# Side-chain swaps in a nanobody against a PIN-family toxin component

The target was a putative toxin-antitoxin system toxin component of the PIN family, from Cyanophyceae. All structures and binding effects described here were computational predictions, not measurements.

Target sequence: MKFIIDTNVLVSAILKGREPREVIQFVVDSPNCEWVVSEEILAEYQDVLSRKKFKLTDEVRKEWLDIIDLVTTLVDVRVTIDYY

Starting nanobody: QVQLVESGGGSVQAGGSLRLSCAASGYTGSIKIMGWFRQAPGKEREGVAALDTGDGSTYYADSVKGRFTVSLDNAKNTVYLQMNSLKPEDTALYYCAASDFRFRFVNFPSLYDYWGQGTQVTVSA

Numbering runs sequentially along each chain, without an antibody scheme. The nanobody laid its CDR3 loop across two target helices. On one, binder F101 rested against target R21, I24 and Q25, and the R102 backbone hydrogen-bonded to Q25. Along the other, binder F105 and F108 through L111 covered target residues from V60 to V71. Binder D113 formed salt bridges with target K16 and R21.

Every swap below lay in the binder's CDR3. Each variant was compared with the baseline, the best design so far, and its swaps were kept only if it did better.

## 1. F101Y/D113L

With F101Y/D113L, predicted affinity decreased. The variant could not be placed reliably, so its contacts were unknown. It added a hydroxyl to the ring beside target I24 and removed the charge paired with K16 and R21; either could have mattered.

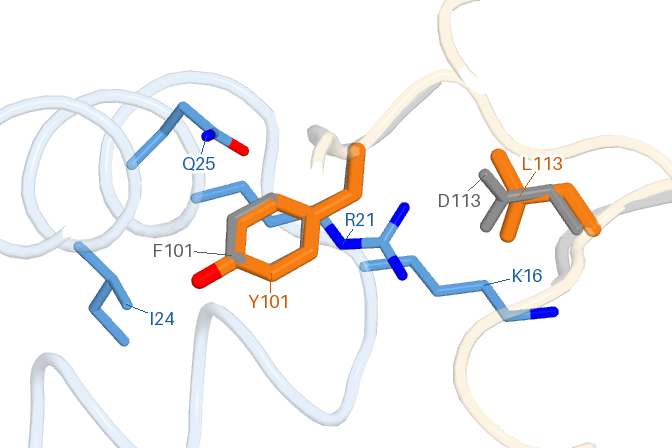
F101Y/D113L near target K16, R21, I24 and Q25, with old side chains gray, new ones orange and target residues blue. Dashes in these pictures mark polar contacts in a single prediction; the text follows the consensus of the predictions, so the two can differ.

## 2. S99R/S110R

S99R/S110R was predicted to be harmful. Binder S99 had grazed target R21, while S110 touched V60 and hydrogen-bonded to E63. No dependable pose emerged, but arginine might have been repelled by R21 at the first site or crowded at the second.

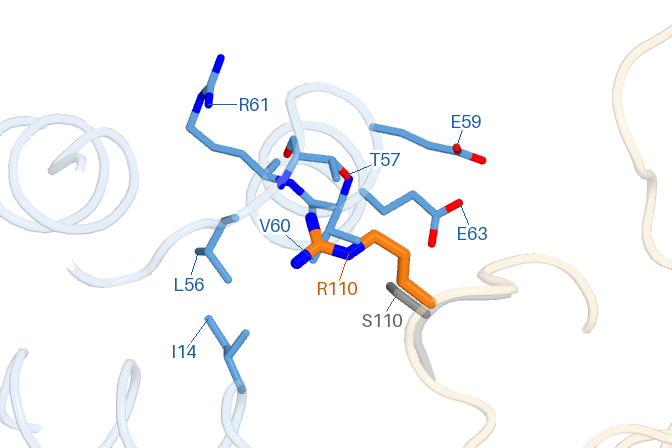
S110R near target V60, R61 and E63, with the variant laid onto the earlier pose.

## 3. F101L/F108M

Predicted affinity fell with F101L/F108M. Both swaps removed aromatic rings, one from target R21, I24 and Q25, the other from E63, D66, I67 and L70. The new pose was too uncertain to show which mattered.

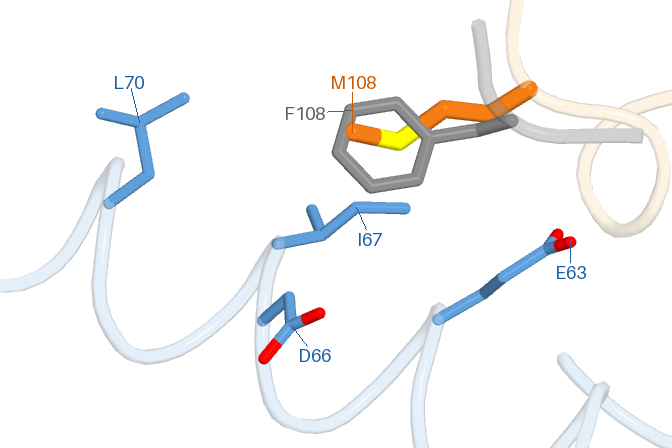
F108M beside target E63, D66, I67 and L70.

## 4. R102E/R104H

R102E/R104H lowered predicted affinity. Binder R102 had bonded to target Q25 through its backbone, and R104 had brushed D29. The model gave no trustworthy placement, though losing positive charge and adding an acid near D29 was plausibly unfavorable.

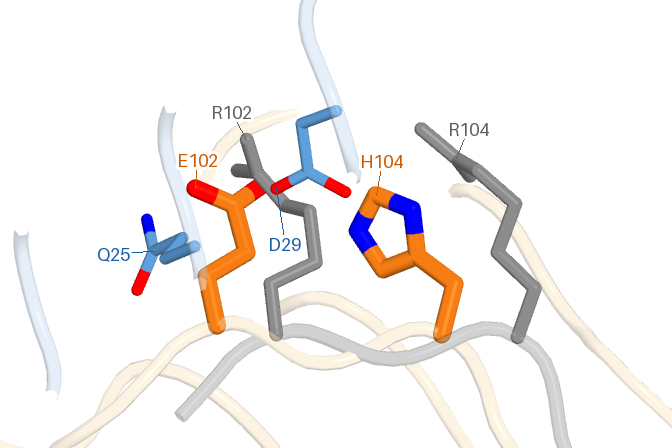
R102E/R104H beside target Q25 and D29.

## 5. F101D/L111Y

F101D/L111Y was predicted to be very harmful, and its pose was unresolved. Aspartate brought charge to a position that had covered nonpolar target I24, while tyrosine added bulk where leucine had met W64 and I67. Either might have disturbed the packing.

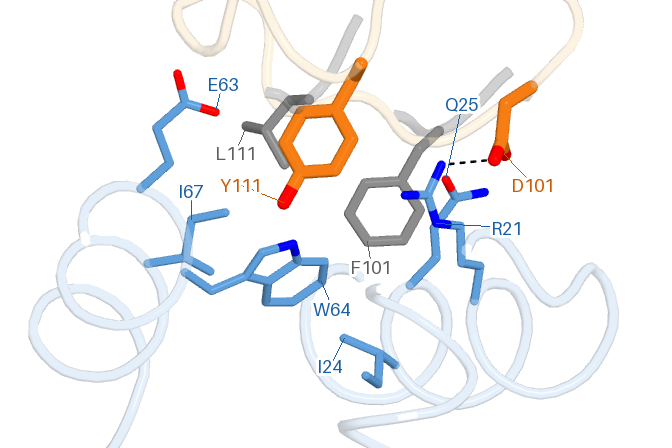
F101D/L111Y among target R21, I24, Q25, E63, W64 and I67.

## 6. P109Y/D113W

For P109Y/D113W, predicted affinity dropped. Large aromatics replaced the proline against target E63 and the aspartate paired with K16 and R21. Without a reliable pose, crowding and lost charge could not be told apart.

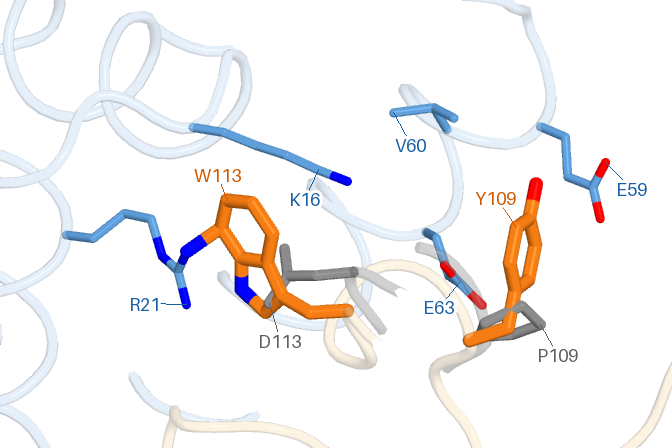
P109Y/D113W near target K16, R21, E59, V60 and E63.

## 7. F101L/P109M

F101L/P109M increased predicted affinity and became the baseline. Binder L101 kept target R21 and Q25 and reached W64 instead of I24. Where proline had leaned on E63, M109 made a backbone hydrogen bond to it, something proline's nitrogen cannot donate. Binder F103 also gained I24 and I67, and S110 a hydrogen bond to W64.

The loop seemed to settle more closely, although neither swap was tested alone. F101L had also appeared in variant 3, so its companion swap apparently mattered.

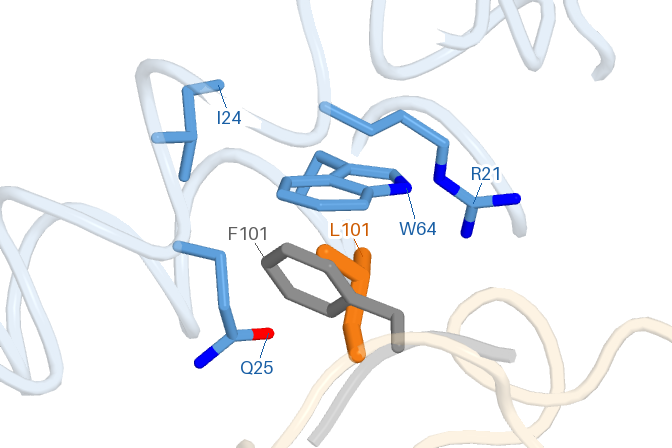
F101L beside target R21, I24, Q25 and W64.

## 8. S110R/Y112R

Predicted affinity decreased sharply with S110R/Y112R. Binder R112 formed a salt bridge with target E63, whereas tyrosine had only skimmed K16. However, R110 touched I67 in place of serine's contacts with V60, E63 and W64. The pose shifted, separating binder R102 from D29, F105 from L70 and F108 from E63. The new charge pair apparently could not repay those losses.

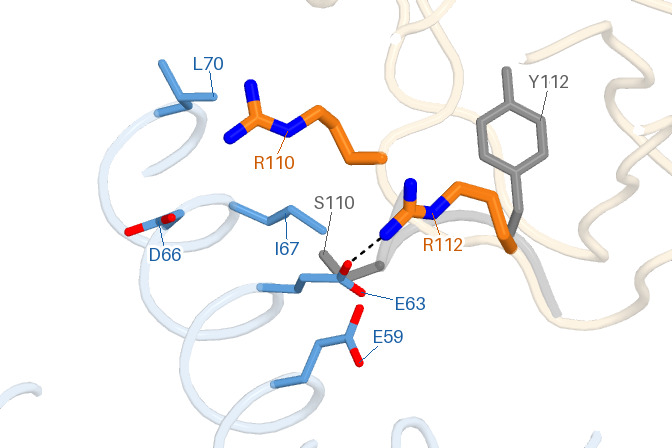
S110R/Y112R near target E63, D66 and I67, with the old binder laid onto the new pose.

## 9. L101Y/F108H

L101Y/F108H was predicted to be strongly harmful. No credible pose was found. Tyrosine may have fitted poorly between target R21, Q25 and W64, and the smaller, more polar histidine may have covered I67 and L70 less well than phenylalanine.

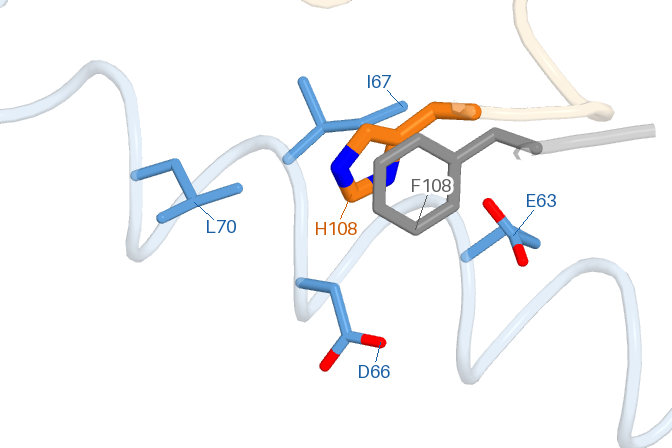
F108H beside target E63, D66, I67 and L70.

## 10. F103M/D113L

F103M/D113L greatly increased predicted affinity, and both swaps joined the baseline. Binder F103 had touched target I24, V28, W64 and I67; M103 retained only I67. L113 gave up the salt bridges but lay against K16 and R21, whose long carbon stems can suit a nonpolar partner. Meanwhile, binder D100 gained packing and a salt bridge with R21, and K32 in CDR1 reached Q25.

Handing R21 to another acid may have offset the lost charge. Still, D113L had also featured in variant 1, and neither swap could be credited alone.

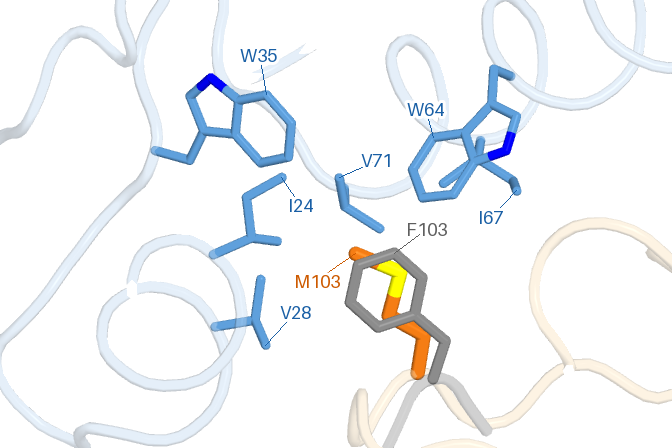
F103M among target I24, V28, W35, W64, I67 and V71.

## 11. L101F/F108M

L101F/F108M brought a large decrease in predicted affinity. Binder F101 met the same target residues as leucine now did: R21, I24, Q25 and W64. M108 kept E63 and I67 but lost D66 and L70, suggesting that a broad ring covered this helix better. Binder R102 also lost its salt bridge with D29, and K32 and D100 lost packing, although M103 gained V28.

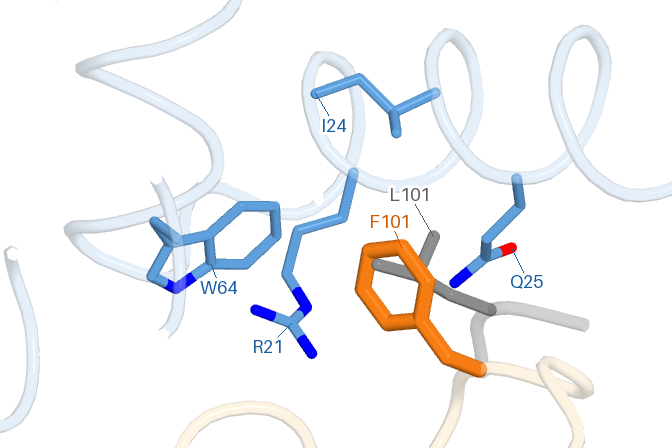
L101F beside target R21, I24, Q25 and W64.

## 12. L101F/L113V

Predicted affinity fell steeply with L101F/L113V. Binder F101 preserved leucine's partners, but the shorter V113 reached only target K16, losing R21. Binder K32 and D100 traded packing for polar bonds to D29 and Q25 respectively, and R102 lost its backbone bond to Q25. The larger ring may have nudged its neighbors, though valine could also have been responsible.

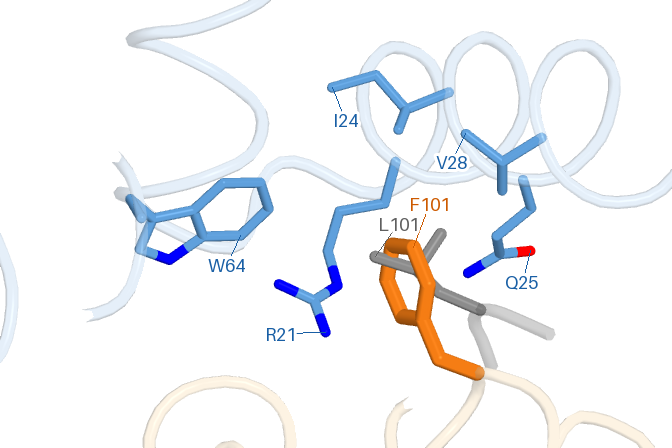
L101F among target R21, I24, Q25, V28 and W64.

## 13. S110G/L113I

S110G/L113I was predicted to be highly harmful. Binder G110 kept the backbone bond to target E63 but lost V60 and serine's other hydrogen bonds to E63 and W64. I113 still touched K16 and R21, and M103 gained V28. The missing serine side chain was the likelier cause, although isoleucine's different branching could have contributed.

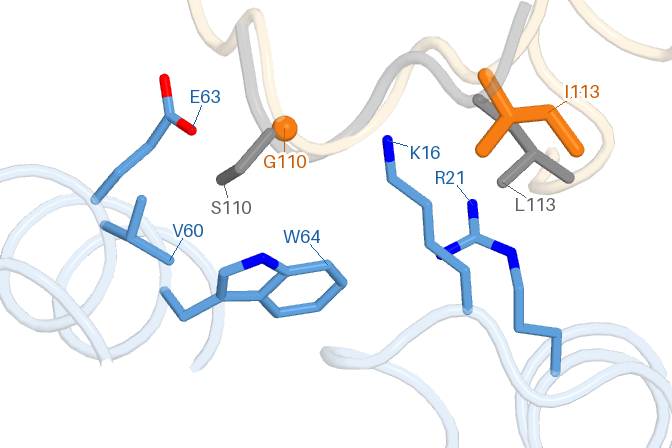
S110G/L113I near target K16, R21, V60, E63 and W64.

## 14. R102N/F105Y

With R102N/F105Y, predicted affinity decreased substantially. Neutral N102 preserved the backbone bond to target Q25 but lost both packing and the salt bridge with D29. Y105 scarcely reached L70, whereas phenylalanine had covered L70 and V71; a hydroxyl may have suited that nonpolar patch poorly. New contacts from binder S99 to R21 and M103 to V28 did not appear to compensate.

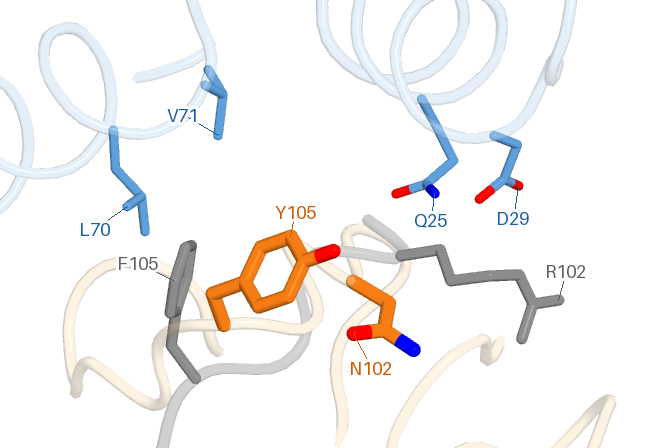
R102N/F105Y beside target Q25, D29, L70 and V71.

## 15. R102K/S110F

R102K/S110F sharply reduced predicted affinity and left the pose in doubt. Lysine retained the positive charge that had paired with target D29. Phenylalanine seemed the more disruptive change, putting a bulky ring where serine had hydrogen-bonded to E63 and W64.

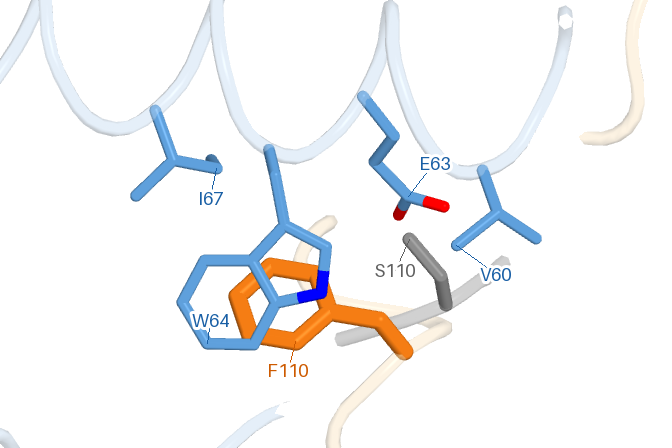
S110F among target V60, E63, W64 and I67.

## 16. D100Q/S110F

A large loss of predicted affinity followed D100Q/S110F. Glutamine removed the charge paired with target R21, and phenylalanine again displaced serine's hydroxyl. The placement was unreliable, but sharing S110F with variant 15 strengthened the suspicion that this site lacked room.

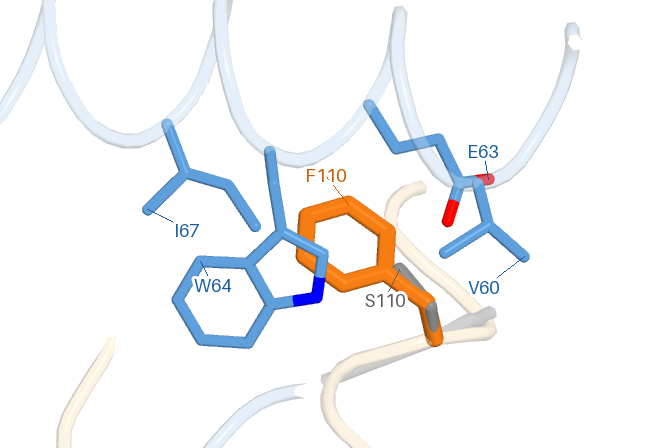
S110F near target V60, E63, W64 and I67, with the variant laid onto the earlier pose.

## 17. R102S/F108I

R102S/F108I was predicted to be markedly harmful. Binder S102 added a hydrogen bond to target Q25 alongside the backbone one, but abandoned D29. I108, like methionine earlier, held E63 and I67 while losing D66 and L70. Both side chains seemed to lack their predecessors' reach.

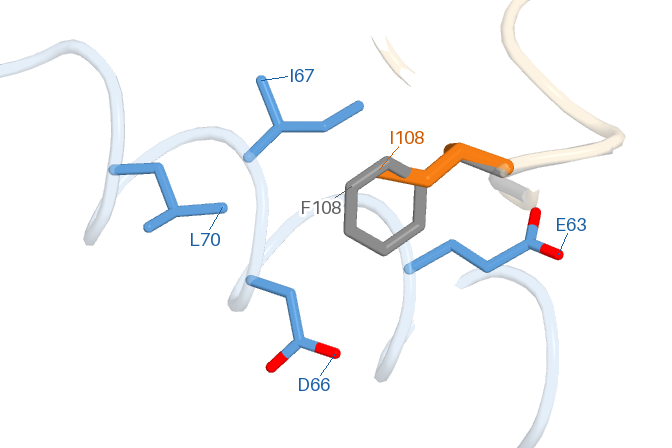
F108I beside target E63, D66, I67 and L70.

## 18. L101F/S110A

Predicted affinity dropped heavily with L101F/S110A. Binder F101 again matched leucine's partners. A110 lay against target E63 and W64 and kept its backbone bond, but lost V60 and the hydroxyl's hydrogen bonds. Binder M109 gained E59, while K32 lost Q25, M103 lost I67 and R102 lost its salt bridge. Either swap could have unsettled the loop.

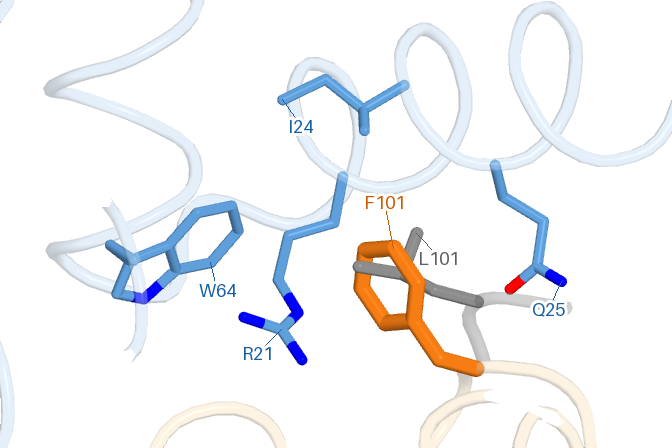
L101F beside target R21, I24, Q25 and W64.

## The resulting design

The best design was variant 10, carrying F101L/F103M/P109M/D113L. Its predicted affinity was far higher than the start's, and its interface was confidently modelled.

Final nanobody: QVQLVESGGGSVQAGGSLRLSCAASGYTGSIKIMGWFRQAPGKEREGVAALDTGDGSTYYADSVKGRFTVSLDNAKNTVYLQMNSLKPEDTALYYCAASDLRMRFVNFMSLYLYWGQGTQVTVSA

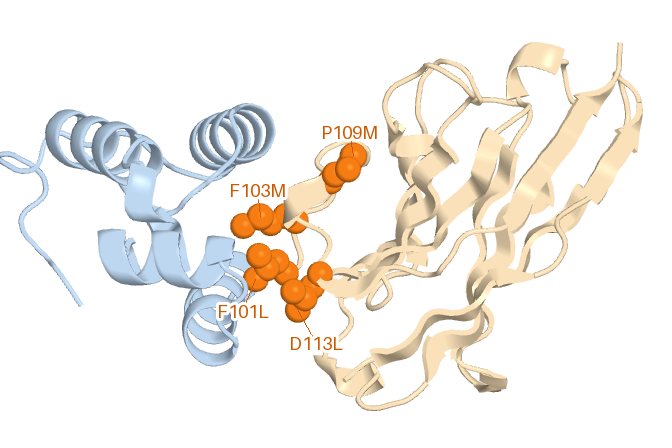
The final complex, with the target pale blue, the binder pale orange and side chains that differ from the start as orange spheres.

## What the target asks of a binder

The predictions favored a nonpolar CDR3 surface spanning both helices: L101 against target R21, I24, Q25 and W64, M103 against I67, L111 against W64, and phenylalanines at 105 and 108 covering I67, L70 and V71 between them. L113 suited target K16 and R21 in this setting.

They also favored specific polar anchors: binder D100 paired with target R21, R102 with D29, the M109 backbone bonded to E63, and a small hydroxyl at 110 serving E63 and W64. Framework E44 remained near target E59, an untested like-charge pairing.

The predictions argued against replacing S110 or R102, shrinking F108, or returning an aromatic to 101. Because swaps always came in pairs, these preferences remained inferences, best supported where several variants agreed.